Biochemist: The target is a DUF5067 domain-containing protein from Lachnospiraceae: MPELESAIARSLNETCEFTKDGQSLYTVTITGVSFTDRRAVVDTEEPEKILLVTYTYQSLTDDPVLVDDMSFRCIINDTEVAPPYYLTDQVMPELSVRDQPVTAELAYNVPANTEKAALYLTNTSNPEGDSFLVTASSIQ

The starting minibinder is: RRLSPEELEELLEELLKQSGNPDPHEQYVYVKRRLRRYLIYELGYDEDEVREVVAEVMQAFGRRRYRERLRRRRRR

This is the structural model for those sequences.
Amino acid sequence: MPELESAIARSLNETCEFTKDGQSLYTVTITGVSFTDRRAVVDTEEPEKILLVTYTYQSLTDDPVLVDDMSFRCIINDTEVAPPYYLTDQVMPELSVRDQPVTAELAYNVPANTEKAALYLTNTSNPEGDSFLVTASSIQ
Amino acid sequence: RRLSPEELEELLEELLKQSGNPDPHEQYVYVKRRLRRYLIYELGYDEDEVREVVAEVMQAFGRRRYRERLRRRRRR
Repeated sequence: MPELESAIARSLNETCEFTKDGQSLYTVTITGVSFTDRRAVVDTEEPEKILLVTYTYQSLTDDPVLVDDMSFRCIINDTEVAPPYYLTDQVMPELSVRDQPVTAELAYNVPANTEKAALYLTNTSNPEGDSFLVTASSIQ
Repeated sequence: RRLSPEELEELLEELLKQSGNPDPHEQYVYVKRRLRRYLIYELGYDEDEVREVVAEVMQAFGRRRYRERLRRRRRR
């Protein structure tokens, strides 16, 4: 994926700051990547494993922001893009007004043999702007 | 990509009506799934166009929920 070549490398708990025209707009920090036994209430497919991603974000301007899974791509084992999975009790993102942090969850259906994952983060309103590749050194 | 703010709000309202579910979590999931299918299969959008439009509609959803919270606070 050629988009990954320009992405800024980050680790868990490192802040990803999105800017445009020299102005800071909002931040995203991935705080956790783990496997979970949590599931959807109506699960028509049996997933092999569910990867749970926890993140926090906040607007730095008077323009509120909502950061959801459209800003993320989950890359498994360096090559495979994992499909999203929606947990029954998933903490859904809410609008972040200026300086108000919001915590939310994402989940992905991943192969049973998944050993490493990376989250490719973009600003969907400015796709040619900043992008980040956040890697987890191990999955709990 | 070419949807106006008015068109985005109308699309969101239509999707919420189709959901018929008052639970915000279920509304969120329904809107994303139905909107993706519509953009891909009815309008022929590619993945980047889909992501851009879905993200904009979800921003509108977030603003709607925020306005709902403010309204509840005023009822005290």

Structural biologist: All structures and binding effects here are computed predictions, not measurements.

Biochemist: How would M58->L, in the binder's third helix, change the interaction with the target?

Structural biologist: It is predicted to weaken it greatly. M58 only grazes target L66 and D68, yet with branched leucine there the binder has no reliable placement. Such light contacts don't explain the loss.

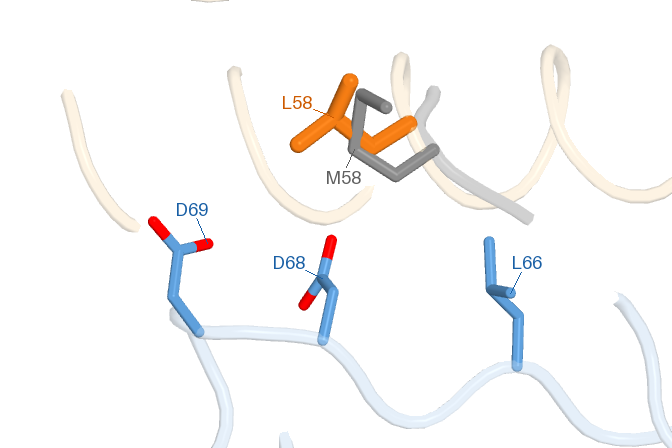
M58->L near target L66, D68 and D69, with the old side chain gray, the new one orange and target residues blue. Each close-up shows one of several predicted models, with close polar atoms joined by dashes; the discussion ignores those that don't recur across predictions.

Biochemist: Is the interaction likely to be reinforced by R36->E + E52->R?

Structural biologist: No, likely undermined. R36, in the second helix, has no lasting target contact, and E52, in the third, just brushes target T124. With both charges reversed the binding mode becomes uncertain, and neither replacement can be singled out.

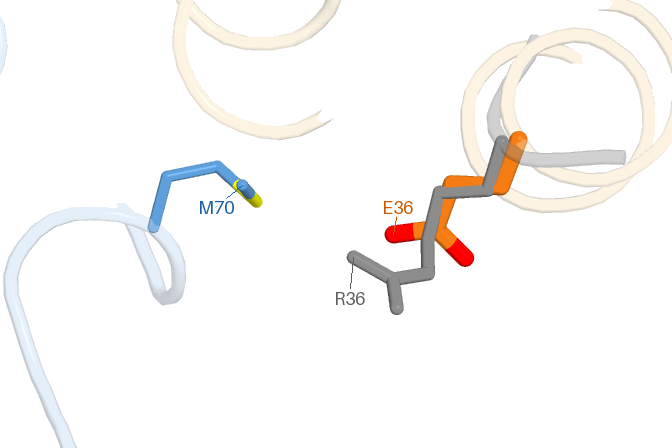
R36->E with target M70.

Biochemist: What's Q59->I + Y66->K likely to do to binding?

Structural biologist: Likely diminish it. Binder Q59 hydrogen-bonds to the backbone of target L66, while binder Y66 rests on target L95 and V97. Isoleucine cannot make that bond, and lysine brings charge to a hydrophobic patch. Either might explain why no clear arrangement emerges.

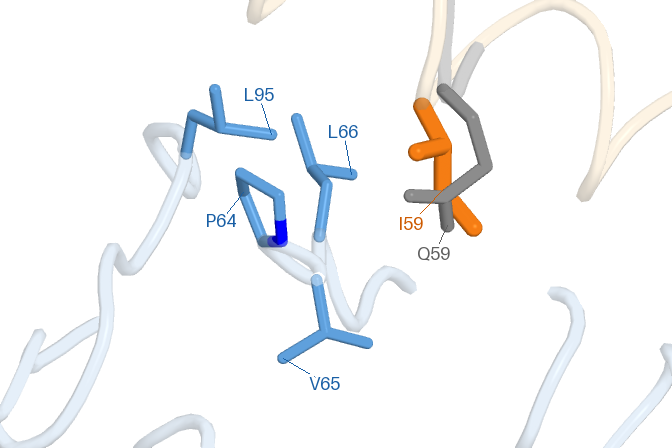
Q59->I, overlaid on the earlier design's pose, with target P64, V65, L66 and L95.

Biochemist: Does R63->L weaken or strengthen binding?

Structural biologist: It weakens it sharply in the prediction. R63, in the third helix, lies against target L95. Leucine might seem a natural partner, but the complex becomes ill-defined, so greasiness alone apparently isn't enough.

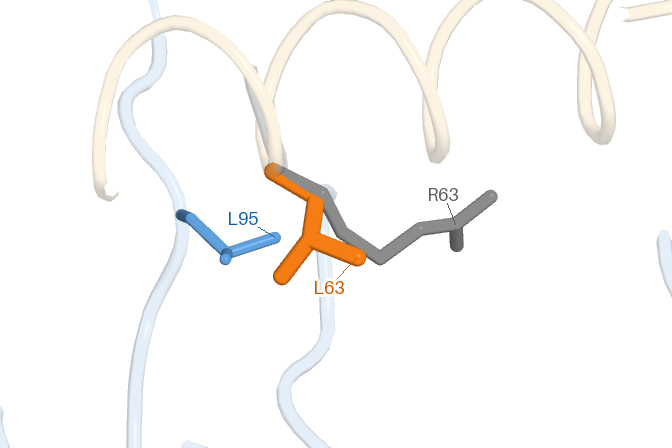
R63->L beside target L95.

Biochemist: How would A55->S change the interaction?

Structural biologist: It is predicted to strengthen it greatly. A55, in the third helix, sits against target M70 and T124. Serine keeps that fit and adds a hydrogen bond to T124, probably the source of the gain. Binder R65 also settles against target M92. This candidate becomes the current lead.

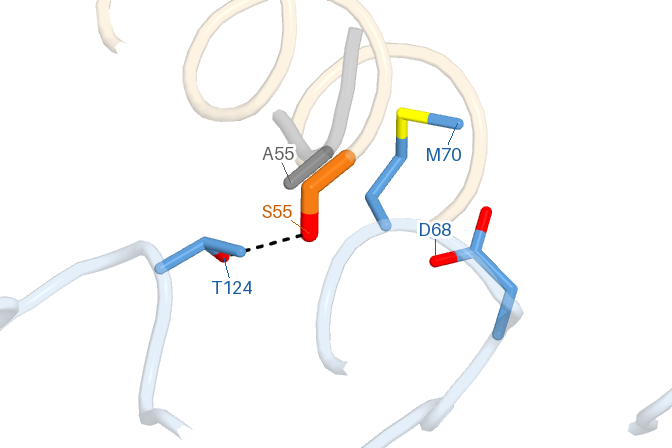
A55->S among target D68, M70 and T124.

Biochemist: With S55 in place, is the interaction likely to be reinforced by M58->L?

Structural biologist: No, likely badly undermined. M58 now leans on target D68, and leucine again leaves the binder without a dependable position. Serine alone doesn't make this replacement tolerable.

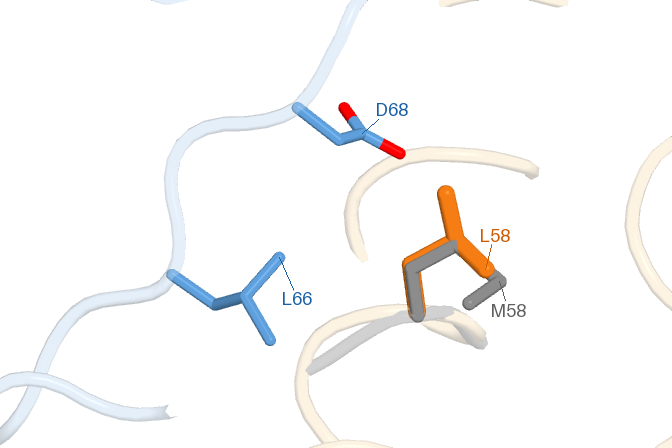
M58->L, overlaid on the earlier design's pose, with target L66 and D68.

Biochemist: What's R63->N likely to do to binding?

Structural biologist: Likely diminish it severely. Arginine's contact with target L95 gives way to an unresolved complex. Since polar asparagine and nonpolar leucine both fare poorly, I infer that arginine's reach or charge matters.

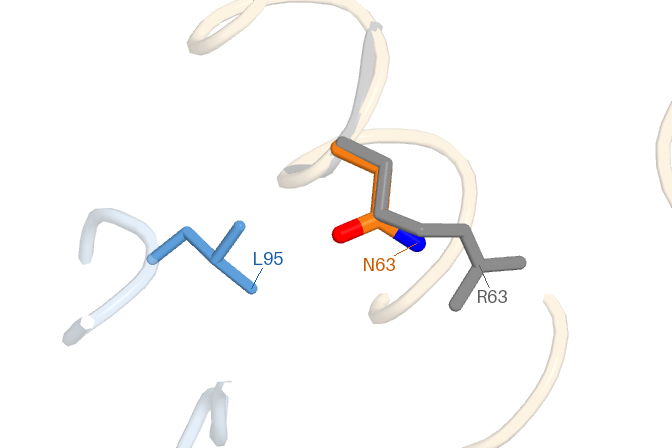
R63->N beside target L95.

Biochemist: Does E52->R + M58->L weaken or strengthen binding?

Structural biologist: It strengthens it in the model, making this the current lead. R52 skims target T124 as glutamate did, and L58 rests on target D68 as methionine did. Binder S55 gains a hydrogen bond to D68, while binder K32 loses its salt bridge there and binder Q59 lets go of target L66.

Leucine was unfavorable without R52, so its effect depends on context. Replacing a negative charge with a positive one may suit this acidic target, though R52 forms no salt bridge.

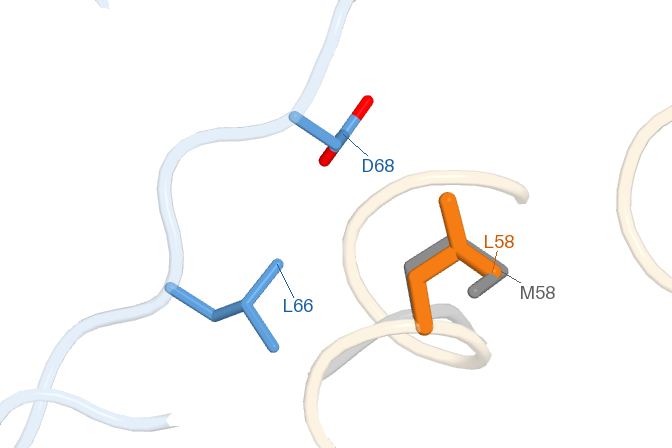
M58->L with target L66 and D68.

Biochemist: How would P24->W + R65->L change the interaction?

Structural biologist: It is expected to weaken it greatly, leaving no convincing fit. P24, in the second helix, hardly reaches target M92. R65, in the third, lies along target M92 and E94 and forms a salt bridge with E94. Leucine cannot supply that charge, although tryptophan's bulk could also be responsible.

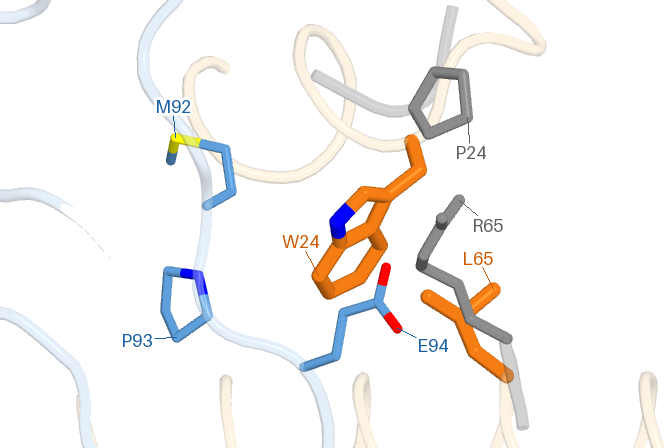
P24->W + R65->L near target M92, P93 and E94.

Biochemist: Is the interaction likely to be reinforced by K32->R + R52->H?

Structural biologist: No, likely heavily undermined. R32, in the second helix, keeps lysine's salt bridge to target D69 and contact with target Y86, adding a hydrogen bond to Y86. H52 goes beyond arginine's faint contact, bonding to the target's T124 backbone and touching S125. Binder R65 slips off target M92. These mostly attractive contacts don't explain the drop, though losing the charge at 52 might contribute.

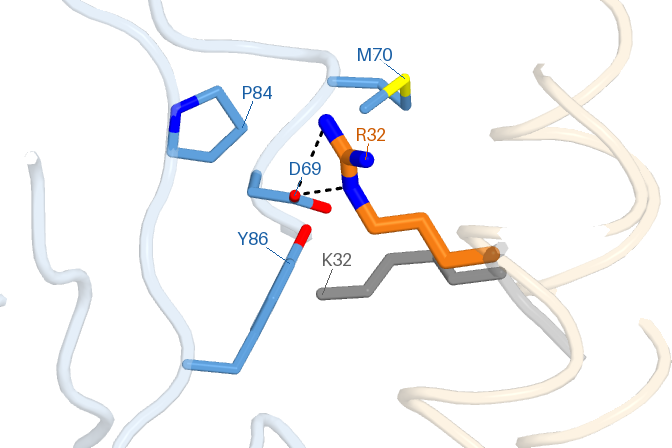
K32->R with target D69, M70, P84 and Y86.

Biochemist: What's R51->Y + G62->L likely to do to binding?

Structural biologist: Likely diminish it drastically, with the docking left in doubt. Binder R51 hydrogen-bonds to the backbones of target M70 and F72 and lies against M70 and R73, despite R73's like charge. Tyrosine probably can't reproduce those bonds. Leucine might also crowd target L66 and L95, which binder G62 scarcely meets.

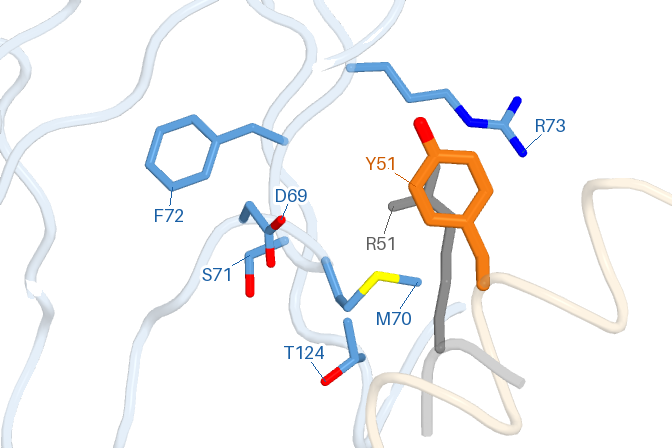
R51->Y with target D69, M70, S71, F72, R73 and T124.

Biochemist: Does H25->Y + G62->A weaken or strengthen binding?

Structural biologist: Neither; predicted binding is about steady. H25, in the second helix, hydrogen-bonds to the target's loop backbone at L87, T88 and Q90. Tyrosine keeps the L87 bond, bonds to Q90 and spreads over the loop to M92. A62 fits against target L66 and L95. The added packing may just offset the lost backbone bonds, and the current lead stays.

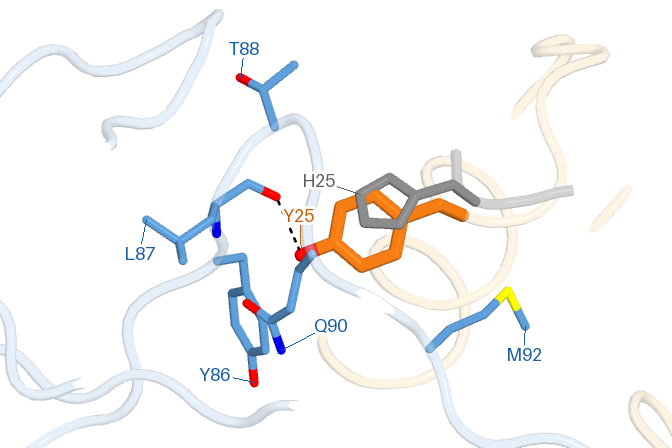
H25->Y against target Y86, L87, T88, Q90 and M92.

Biochemist: How would D48->E + F61->A change the interaction?

Structural biologist: It is predicted to weaken it greatly, with no trustworthy placement. Binder D48 forms a salt bridge with target R73, and binder F61 lightly touches target M92. Glutamate keeps the charge but lengthens the reach, while alanine removes a ring that may support the binder's own fold. The effects can't be separated.

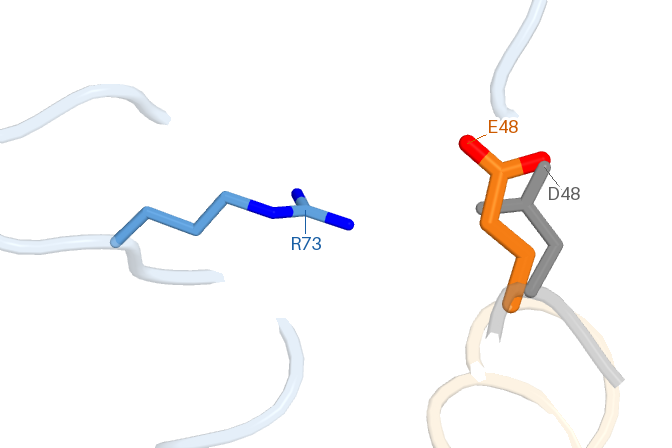
D48->E, overlaid on the earlier design's pose, with target R73.

Biochemist: Is the interaction likely to be reinforced by S55->K + Y66->W?

Structural biologist: No, likely severely undermined, and the complex loses definition. Binder S55 hydrogen-bonds to target D68 and T124, in a space that takes alanine or serine but may be too tight for lysine. Tryptophan could also overfill binder Y66's place on target L95 and V97.

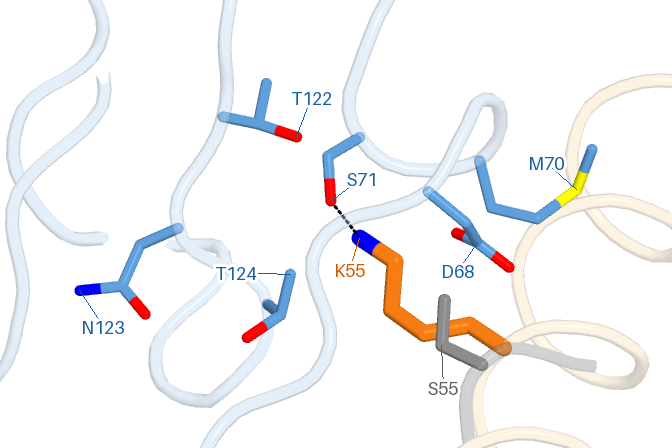
S55->K among target D68, M70, S71, T122, N123 and T124.

Biochemist: What's R36->K + R65->Y likely to do to binding?

Structural biologist: Likely diminish it greatly, leaving the binder's orientation unclear. R36 has no stable target partner, and lysine preserves its charge. Suspicion falls more on binder position 65, where tyrosine, like leucine, cannot form the salt bridge with target E94, but neither was tried alone.

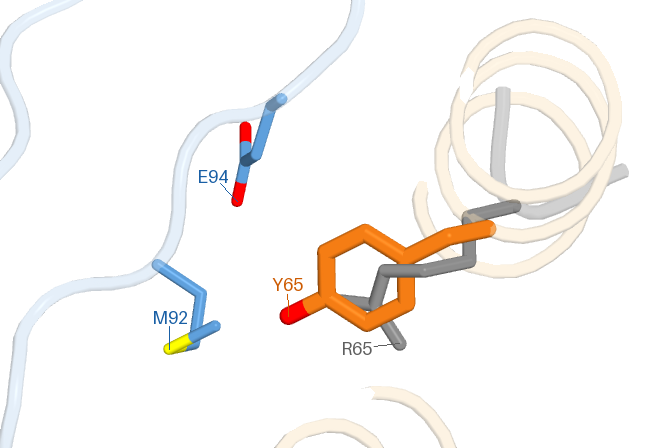
R65->Y beside target M92 and E94.

Biochemist: Does R51->L + R52->N weaken or strengthen binding?

Structural biologist: It weakens it substantially in the prediction, and no firm arrangement appears. Leucine cannot make R51's hydrogen bonds to the target's M70 and F72 backbones. Asparagine replaces R52, which only brushes target T124. Losing those bonds, the positive charges or both could explain it.

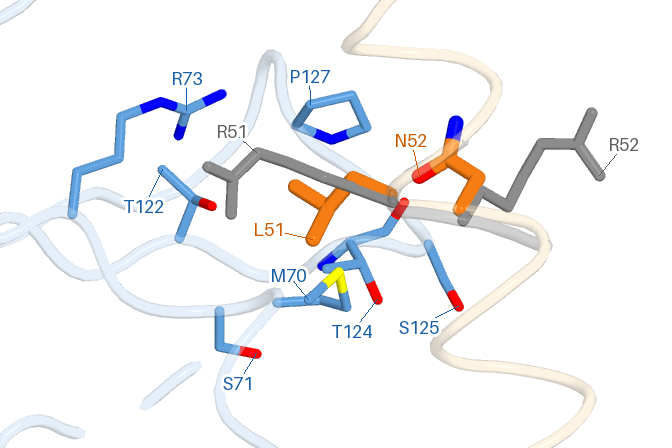
R51->L + R52->N, overlaid on the earlier design's pose, with target M70, S71, R73, T122, T124, S125 and P127.

Biochemist: How would H25->W + K32->R change the interaction?

Structural biologist: It is predicted to strengthen it, so both are kept. W25 retains histidine's bond to the target's L87 backbone, gives up those to T88 and Q90, and covers Y86, Q90 and M92. R32 keeps the salt bridge to target D69, hydrogen-bonds to Y86 and reaches M70. Binder Y28 gains a bond to D69 and binder S55 regains contact with M70, while binder D48 loses its bridge to target R73.

Broader packing around Y86 plausibly helps, but neither replacement earns the credit alone, and R32 also appeared in a much poorer candidate.

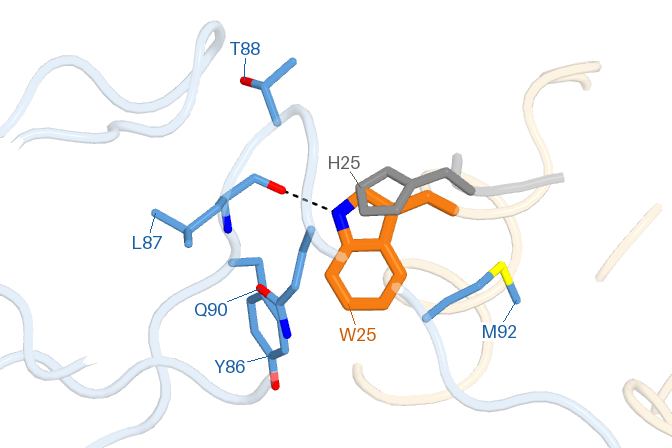
H25->W against target Y86, L87, T88, Q90 and M92.

Biochemist: Which design comes out best overall?

Structural biologist: This last one, carrying H25->W + K32->R + E52->R + A55->S + M58->L. It is predicted to bind far better than the start, with a confidently modelled interface: RRLSPEELEELLEELLKQSGNPDPWEQYVYVRRRLRRYLIYELGYDEDEVRRVVSEVLQAFGRRRYRERLRRRRRR

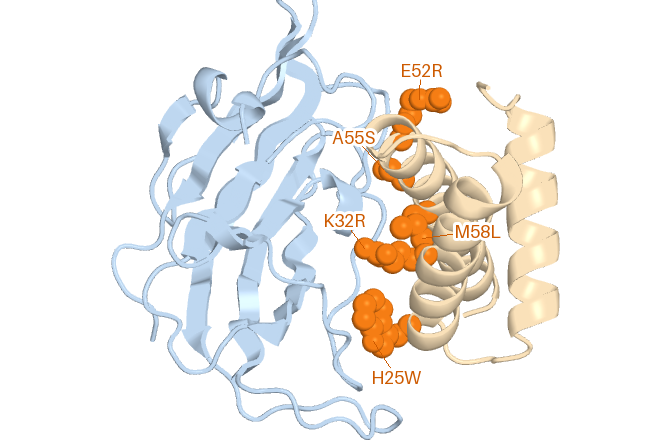
The whole final complex, with the target pale blue, the binder pale orange and side chains that differ from the start as orange spheres.

Biochemist: What does this target want from a binder?

Structural biologist: The predictions favor two helices combining aromatic packing with well-placed arginines. On the second helix, W25 and Y28 cover the target's loop around M92, V29 and R33 rest on target Y86, and R32 pairs with target D69.

On the third, the clearest preference is a small hydroxyl-bearing side chain at 55, bonding to target D68 and T124. Beside it, R51 grips the target's M70 and F72 backbones, and V54 lies on M70. Farther along, R63 and Y66 cover the target's hydrophobic L95, while R65 and R69 pair with target E94.

The predictions disfavor shortening binder R63 and introducing L58 without R52. Less certainly, since these came in pairs, they disfavor bulk at 55 and removing arginine from 51, 52 or 65. Extra contacts alone don't ensure better predicted binding, and a replacement's value can depend on what accompanies it.